Scientist: How does the starting nanobody sit on its target, a DUF1330 domain-containing protein from Halobacteria?

Target: MSHDTQRKGYVIAVDGITDVDRFMDEYLPAAGETVADHDGEVLVGSTDIDVIEGDWDHSLTVVLEFPSVEAAEEWYNDDTYRELKRVRHETCEYTDLIITSSFSPDDLD

Starting design: EVQLVESGGGLVQPGGSLTLSCAASGFILIIIAMAWYRQAPGKKRELVAGIIGDRLTVYMDSVKGRFTISRDNAKNSVYLQMNSLRAEDTAVYYCATLLFTRDSDGKPIALLLWGQGTLVTVSS

Predicted structure:
């Protein structure tokens, strides 16, 4: 807990895309660049989700990994991404994004 | 590094069919989206078809019902099946791929790569 600088930060996002043309042309390439600029990786970018339980009714599911929660927060608050966030909101009927940390064995004690 | 190799262009009669192929090679962490663009002489490059993730597709209006984009993740490849070809489809077709890889320092990087282009000529 006291040394969380080594824990990965995760962004989990879901998008109900309605304007696919604009999302693809104006959002995805530029957003990907901002993720990489903040040392992030895309672990999941899928439109083919096998729903096992519950309601997972989303066009796109994204999982990003950053070096830390702080790095993920810096990405989300980046000036370049701020403008792209507006495009994501305008091209989706719904879009959710959360940031959380990796599990650590120290969390069990 | 990462490269795109396009194939499948050529000369075909109106009403004919062609399949374009585009394969990404090299070290790739993930491919986010793949697309086909085309450019006729004196015109701007335009999006023909795109695929985000595995199956979220978009098509320009004039090719809907005639062209089909598909992707093979195991081969890091995208295909464009072009049916009922018309003279207006004559253009150089370019594959574009948004992907993540690593640079020489191991840092993840995002790339928007373009293929060299393959000529499709529809002529009687």
């Amino acid at each position: 807990m006291s040394h969380d600088t080594q824990r990965k930060g995760y962004v989990i996002a879901v998008d109900g895309i309605t304007d696919v043309d604009r999302f693809m042309d104006e959002y995805l390439p530029a957003a990907g660049e901002t993720v990489a600029d903040h040392d992030g990786e895309v672990l999941v970018g899928s439109t083919d989700i096998d729903v096992i339980e519950g309601d997972w009714d989303h066009s796109l599911t994204v999982v990003l990994e950053f070096p830390s929660v702080e790095a993920a927060e810096e990405w989300y608050n980046d000036d370049t991404y701020r403008e792209l966030k507006r495009v994501r909101h305008e091209t989706c009927e719904y879009t959710d994004l959360i940031i959380t940390s990796s599990f650590s064995p120290d969390d069990l004690d | 590094e990462v490269q795109l190799v396009e194939s499948g262009g050529g000369l075909v009669q109106p009403g004919g069919s062609l399949t374009l192929s585009c394969a990404a090679s090299g070290f790739i962490l993930i491919i986010i989206a793949m697309a086909w663009y085309r450019q006729a002489p004196g015109k701007k490059r335009e999006l023909v078809a795109g695929i985000i993730g595995d199956r979220l597709t978009v098509y320009m209006d004039s090719v809907k019902g005639r062209f089909t984009i598909s992707r093979d993740n195991a081969k890091n490849s995208v295909y464009l099946q072009m049916n009922s070809l018309r003279a207006e489809d004559t253009a150089v077709y370019y594959c574009a791929t948004l992907l993540f890889t690593r640079d020489s320092d191991g840092k993840p990087i995002a790339l928007l790569l373009w293929g060299q282009g393959t000529l499709v000529t529809v002529s009687s």

Colleague: The structures and binding effects here are all predictions rather than measurements. Numbering is sequential along each chain. The binder's CDR2 loop covers target I17, V20, M24 and L28 and hydrogen-bonds to T47. CDR1 meets target L28, V42 and V44. CDR3 lies along the target helix from L28 to A36 and forms salt bridges with D39 and E41.

Scientist: Is the I52M variant going to bind worse?

Colleague: Yes, it is predicted to. This CDR2 isoleucine rests against target M24 and L28, with a backbone hydrogen bond to T47. Methionine yields no reliable pose, so a branched side chain may fit better than a long, flexible one.

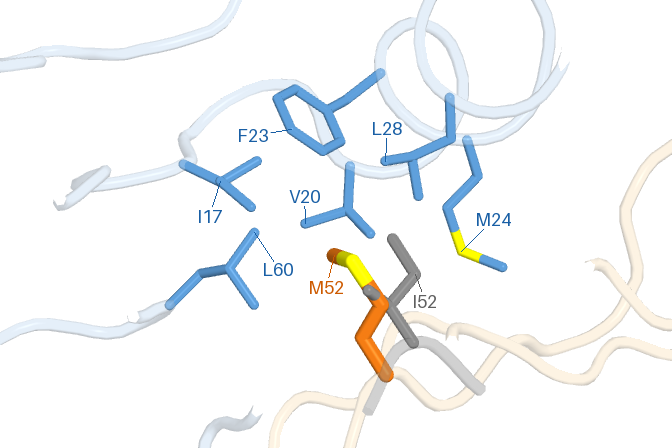
I52M, with the old side chain gray, the new one orange and target residues, including M24 and L28, blue. These views use one predicted model apiece and draw its polar contacts as dashes; some don't hold up in repeat predictions, and the text doesn't count them.

Scientist: If A35D were the only difference, would binding remain the same?

Colleague: No, predicted binding falls sharply. This CDR1 alanine only grazes target M24, yet aspartate leaves the pose uncertain. There may be little room for a larger group.

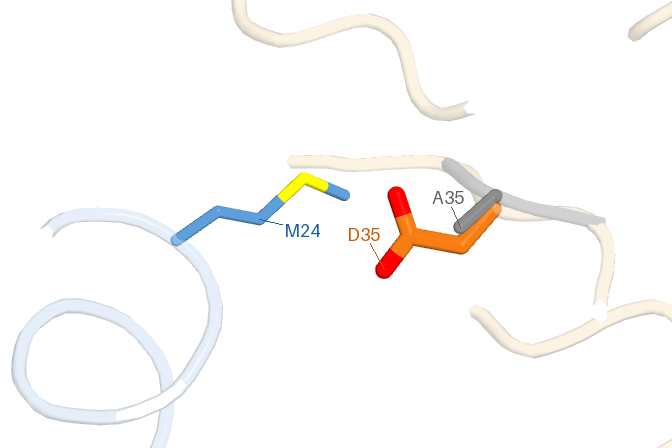
A35D laid onto the earlier design's pose, beside target M24.

Scientist: How would you characterise the impact of I51F on the bound state?

Colleague: The modelled complex is strongly destabilised. This CDR2 isoleucine hardly reaches target M24, and phenylalanine gives no dependable pose. Perhaps the ring disrupts the nanobody's own packing.

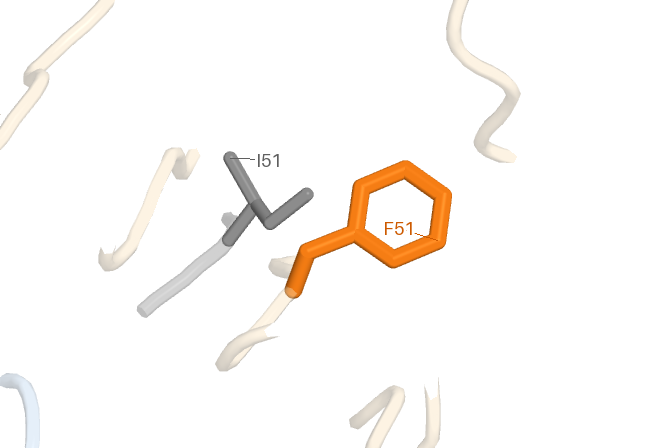
I51F, with no target residue close enough to be drawn.

Scientist: Does L29N make it bind worse?

Colleague: No, predicted binding is about equal, so leucine stays. It skims target E41 from CDR1, while asparagine skims E41 and V42, and binder F100 loses contact with target V35. The position seems peripheral.

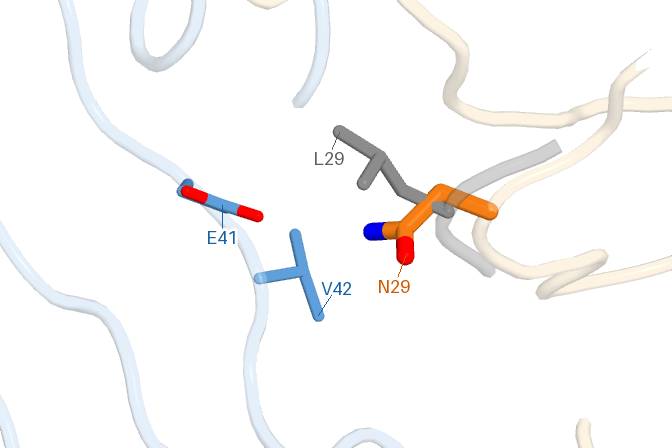
L29N near target E41 and V42.

Scientist: Would binding stay the same with V58K?

Colleague: Yes, roughly, in the prediction, so valine stays. This CDR2 residue touches target V20 and D21. Lysine gives up V20 and forms a salt bridge with D21, while binder Y37 loses its hydrogen bond to target D25 and CDR3 gains some packing. These changes may cancel.

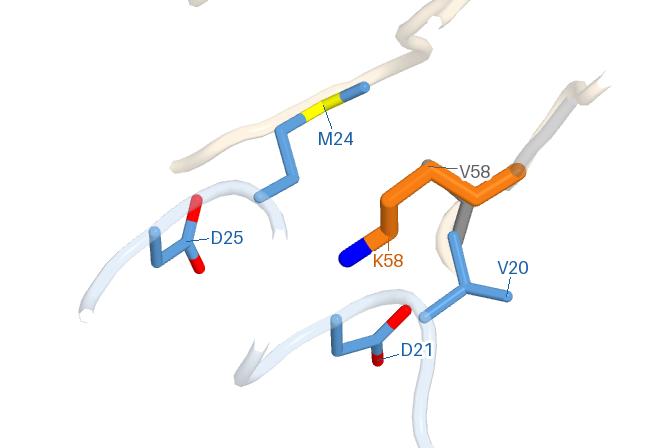
V58K with target V20, D21, M24 and D25.

Scientist: What does M34V do to the bound state?

Colleague: Its computed stability is essentially unaltered, and methionine stays. Either side chain at this CDR1 position scarcely meets target M24, and binder V58 losing target D21 has little apparent cost.

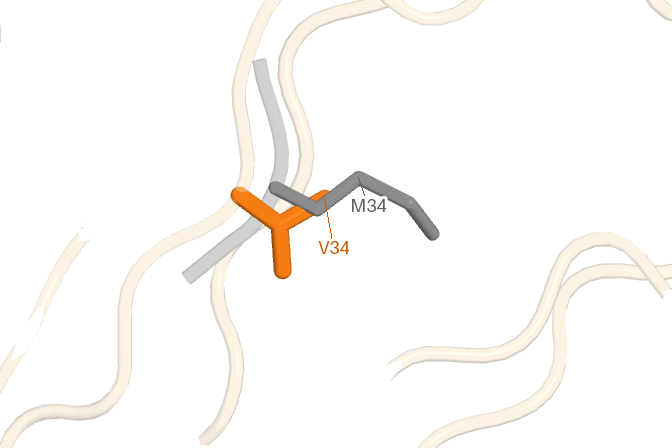
M34V, with no target residue near enough to show.

Scientist: Will the A110S variant bind worse?

Colleague: No, it is predicted to bind better and becomes the working design. Alanine and serine both sit against target G32 from CDR3, so the contacts don't explain the gain.

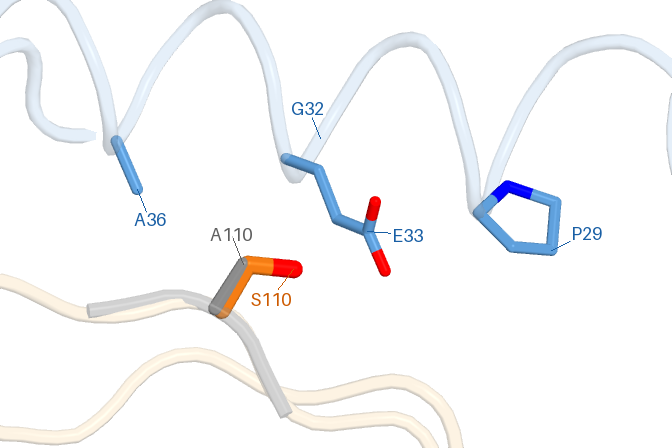
A110S with target P29, G32, E33 and A36.

Scientist: If the next step adds only L56S, is binding unchanged?

Colleague: No, it is expected to drop greatly. This CDR2 leucine nestles against target I17, V20 and T47, and serine leaves no trustworthy pose. It is probably too small and polar for that largely hydrophobic patch.

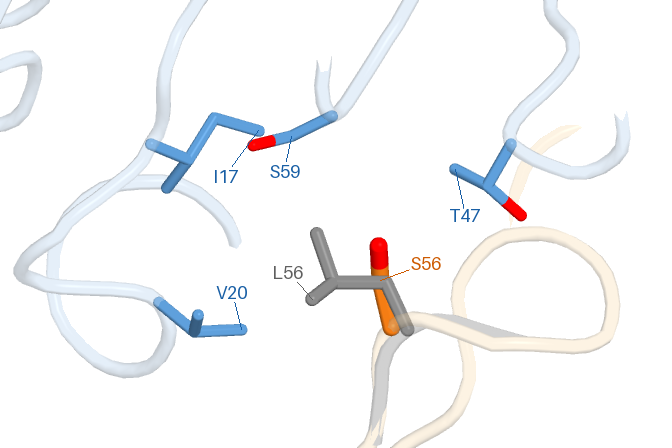
L56S laid onto the earlier design's pose, with target I17, V20, T47 and S59.

Scientist: How does L98V affect the complex?

Colleague: It is greatly destabilised in the prediction. Both residues contact target L28 and P29 from CDR3. Elsewhere, binder I32 loses target V42 and binder I52 gains target V20. The shorter valine may fill the space less well, though these contacts hardly explain so large a loss.

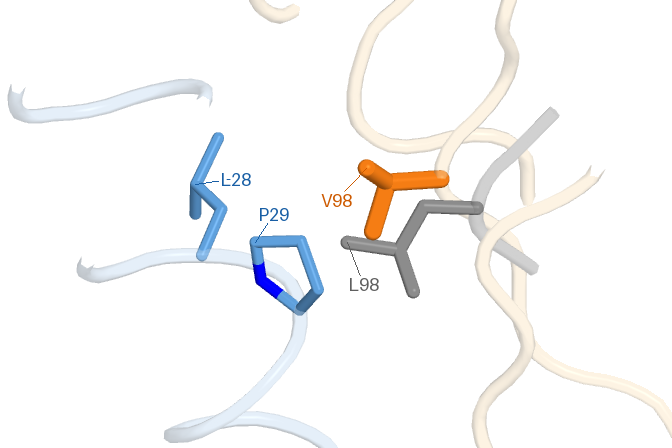
L98V beside target L28 and P29.

Scientist: Is D54E going to weaken binding?

Colleague: No, predicted binding improves, and the replacement joins the working design. This CDR2 aspartate lies against target D48, another negative charge. Glutamate keeps that contact and its backbone hydrogen bond to target T47, adding hydrogen bonds to S46 and the backbone of T47 and D48. Binder I52 also gains target F23. The extra length plausibly eases repulsion while reaching new partners.

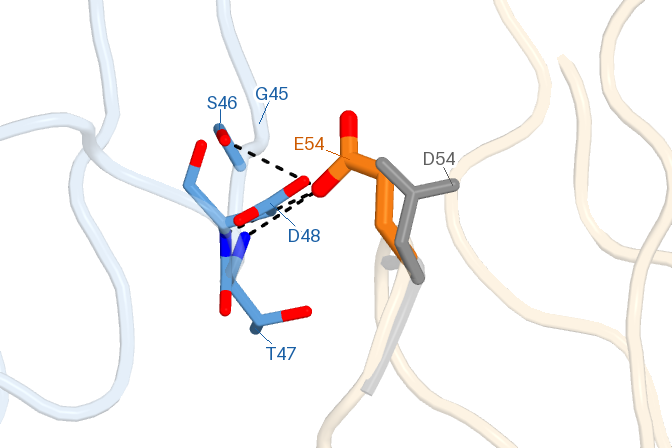
D54E with target G45, S46, T47 and D48.

Scientist: Would adding A33I leave binding as it is?

Colleague: Yes, computed binding is similar, so alanine stays. It barely reaches target M24 and L28 from CDR1, whereas isoleucine presses on both and on P29. Binder V58 trades target D21 for M24, but binder I32 and I52 lose target V42 and F23 respectively, perhaps offsetting the gain.

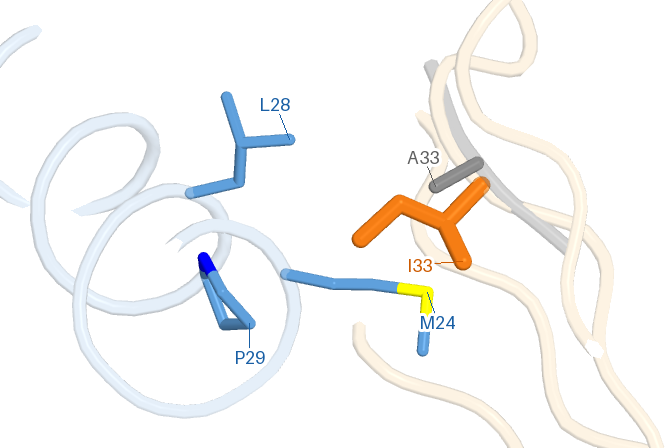
A33I with target M24, L28 and P29.

Scientist: What is the impact of I32L on the bound state?

Colleague: It is modelled as about equally stable, so isoleucine stays. In CDR1, leucine keeps target L28 and trades V42 for G45, while binder S110 loses target G32. Either hydrophobic shape seems acceptable.

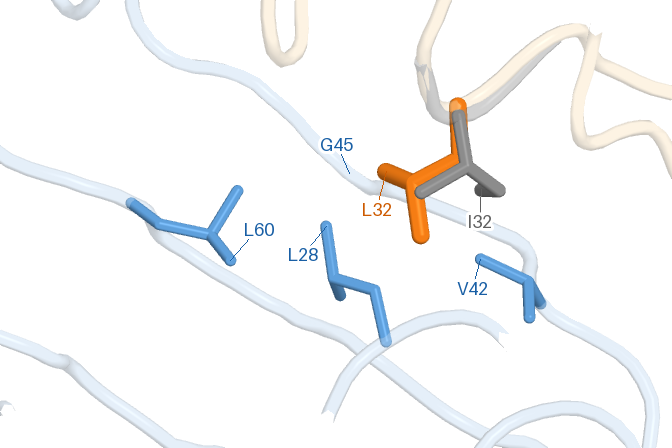
I32L with target L28, V42, G45 and L60.

Scientist: Does the F100L variant bind worse?

Colleague: Yes, far worse in the prediction. This CDR3 ring covers target G32, V35 and V42, and leucine gives no convincing pose. Glycine's lack of a side chain may leave a shallow surface that suits a flat ring.

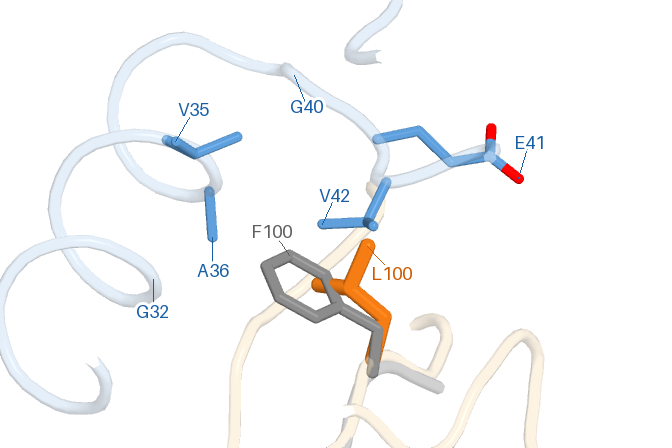
F100L with target residues including G32, V35, A36 and V42.

Scientist: With A35L as the only change, does binding hold steady?

Colleague: No, predicted binding falls steeply. Alanine's marginal contact with target M24 gives way to an uncertain pose. Since both aspartate and leucine fare badly here, size is a likelier cause than charge alone.

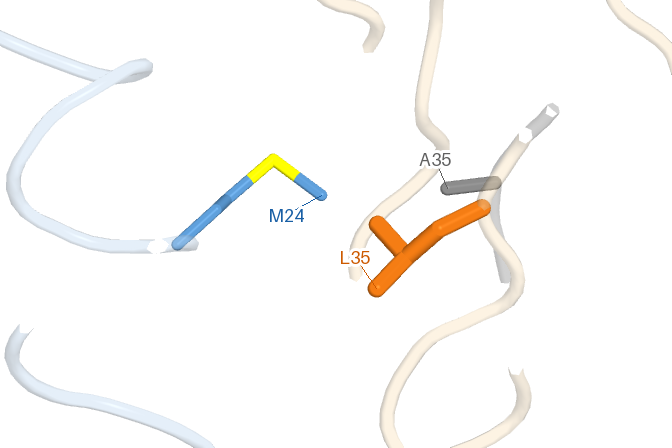
A35L beside target M24.

Scientist: How would you describe the effect of S110T?

Colleague: The computed bound state is destabilised, so serine stays. Threonine keeps serine's contact with target G32 and even hydrogen-bonds to its backbone. The contacts don't explain the loss, although the added methyl group might crowd the helix.

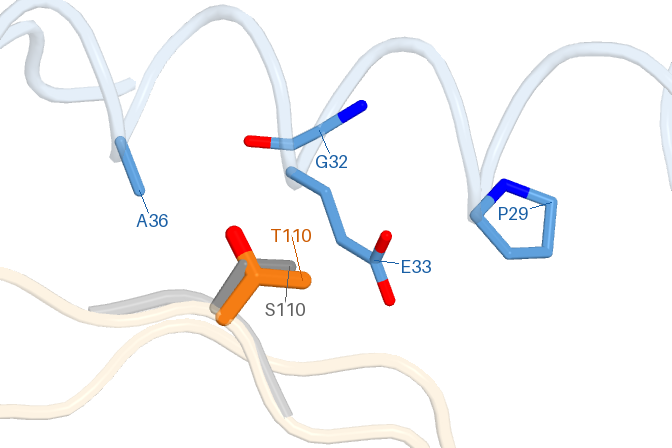
S110T with target P29, G32, E33 and A36.

Scientist: Is L56N going to bind worse than the working design?

Colleague: Yes, it is predicted to be much worse. Leucine's contacts with target I17, V20 and T47 disappear, and asparagine merely brushes target H58 and S59. The pose shifts, moving CDR1 from target L28 and V42 towards S46, T47 and L60. As with serine, this suggests leucine is a hydrophobic anchor.

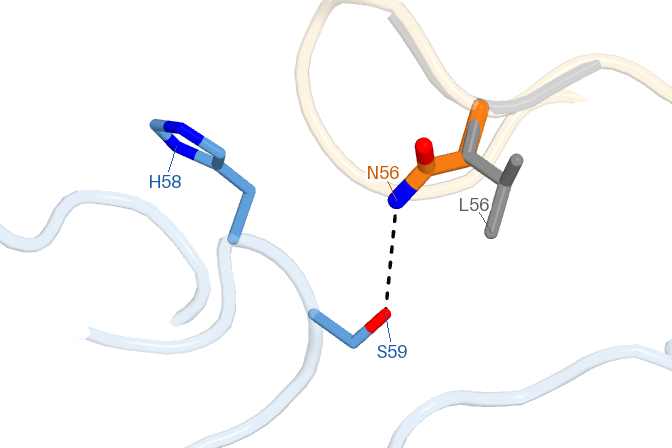
L56N with the old binder laid onto the new pose, near target H58 and S59.

Scientist: Would binding be the same after G53F?

Colleague: No, it is expected to increase, and this replacement is carried forward. The CDR2 glycine has little contact with target G45 and T47, while phenylalanine lies against G45, S46, T47 and L60. The ring probably fills unused space, outweighing binder I52's lost contact with target F23.

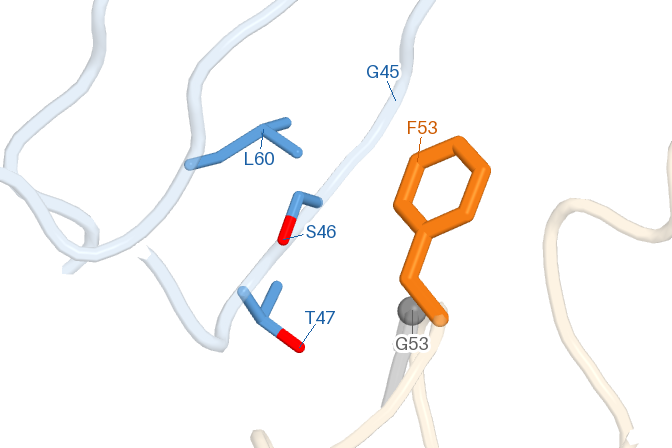
G53F with target G45, S46, T47 and L60.

Scientist: What happens to the bound state with E54K?

Colleague: It is predicted to be destabilised, so glutamate stays. Lysine forms a salt bridge with target D48 but loses glutamate's hydrogen bonds to S46 and T47. Binder I52, F53 and L56 also lose packing against target T47, S46 and I17 respectively. The loop's fit appears to matter more than pairing charges.

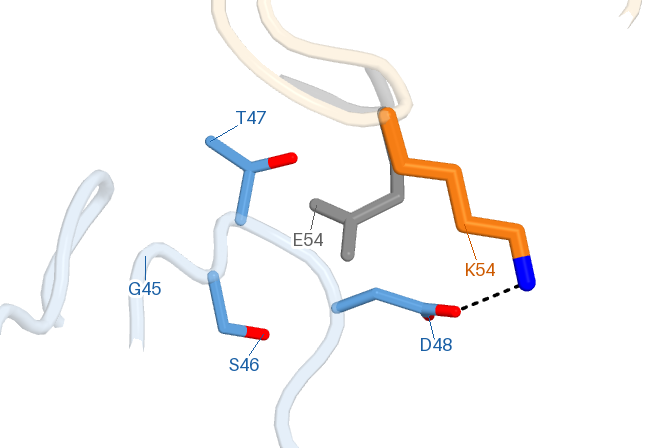
E54K with target G45, S46, T47 and D48.

Scientist: Which design comes out best overall?

Colleague: The one carrying A110S, D54E and G53F. It is predicted to bind far better than the start, with a confidently modelled interface.

Final design: EVQLVESGGGLVQPGGSLTLSCAASGFILIIIAMAWYRQAPGKKRELVAGIIFERLTVYMDSVKGRFTISRDNAKNSVYLQMNSLRAEDTAVYYCATLLFTRDSDGKPISLLLWGQGTLVTVSS

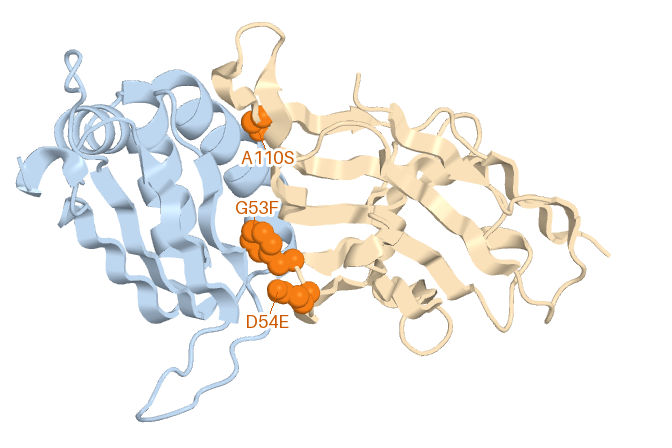
The whole final complex, with the target pale blue, the binder pale orange and side chains that differ from the start as orange spheres.

Scientist: So what does this target want from a binder?

Colleague: The predictions favour well-fitted hydrophobic side chains on two loops. In CDR2, that means isoleucine at 52 against target M24 and L28, phenylalanine at 53 over target G45 to T47 and L60, and leucine at 56 against target I17 and V20. In CDR3, it means leucine at 98 on target L28 and P29, and an aromatic ring at 100 over target G32, V35 and V42.

Among polar residues, they favour glutamate at 54, hydrogen-bonded to target S46 and T47, and serine at 110 against target G32. Binder R55, R102 and K107 pair with target D48, E41 and D39, though no step tests them.

Binder positions 29, 32, 33, 34 and 58 tolerate the replacements tried. The predictions argue against enlarging binder A35 or I51, putting methionine at 52 or threonine at 110, making 56 polar, shrinking 98 or 100, or gaining a salt bridge at 54 at the expense of its hydrogen bonds.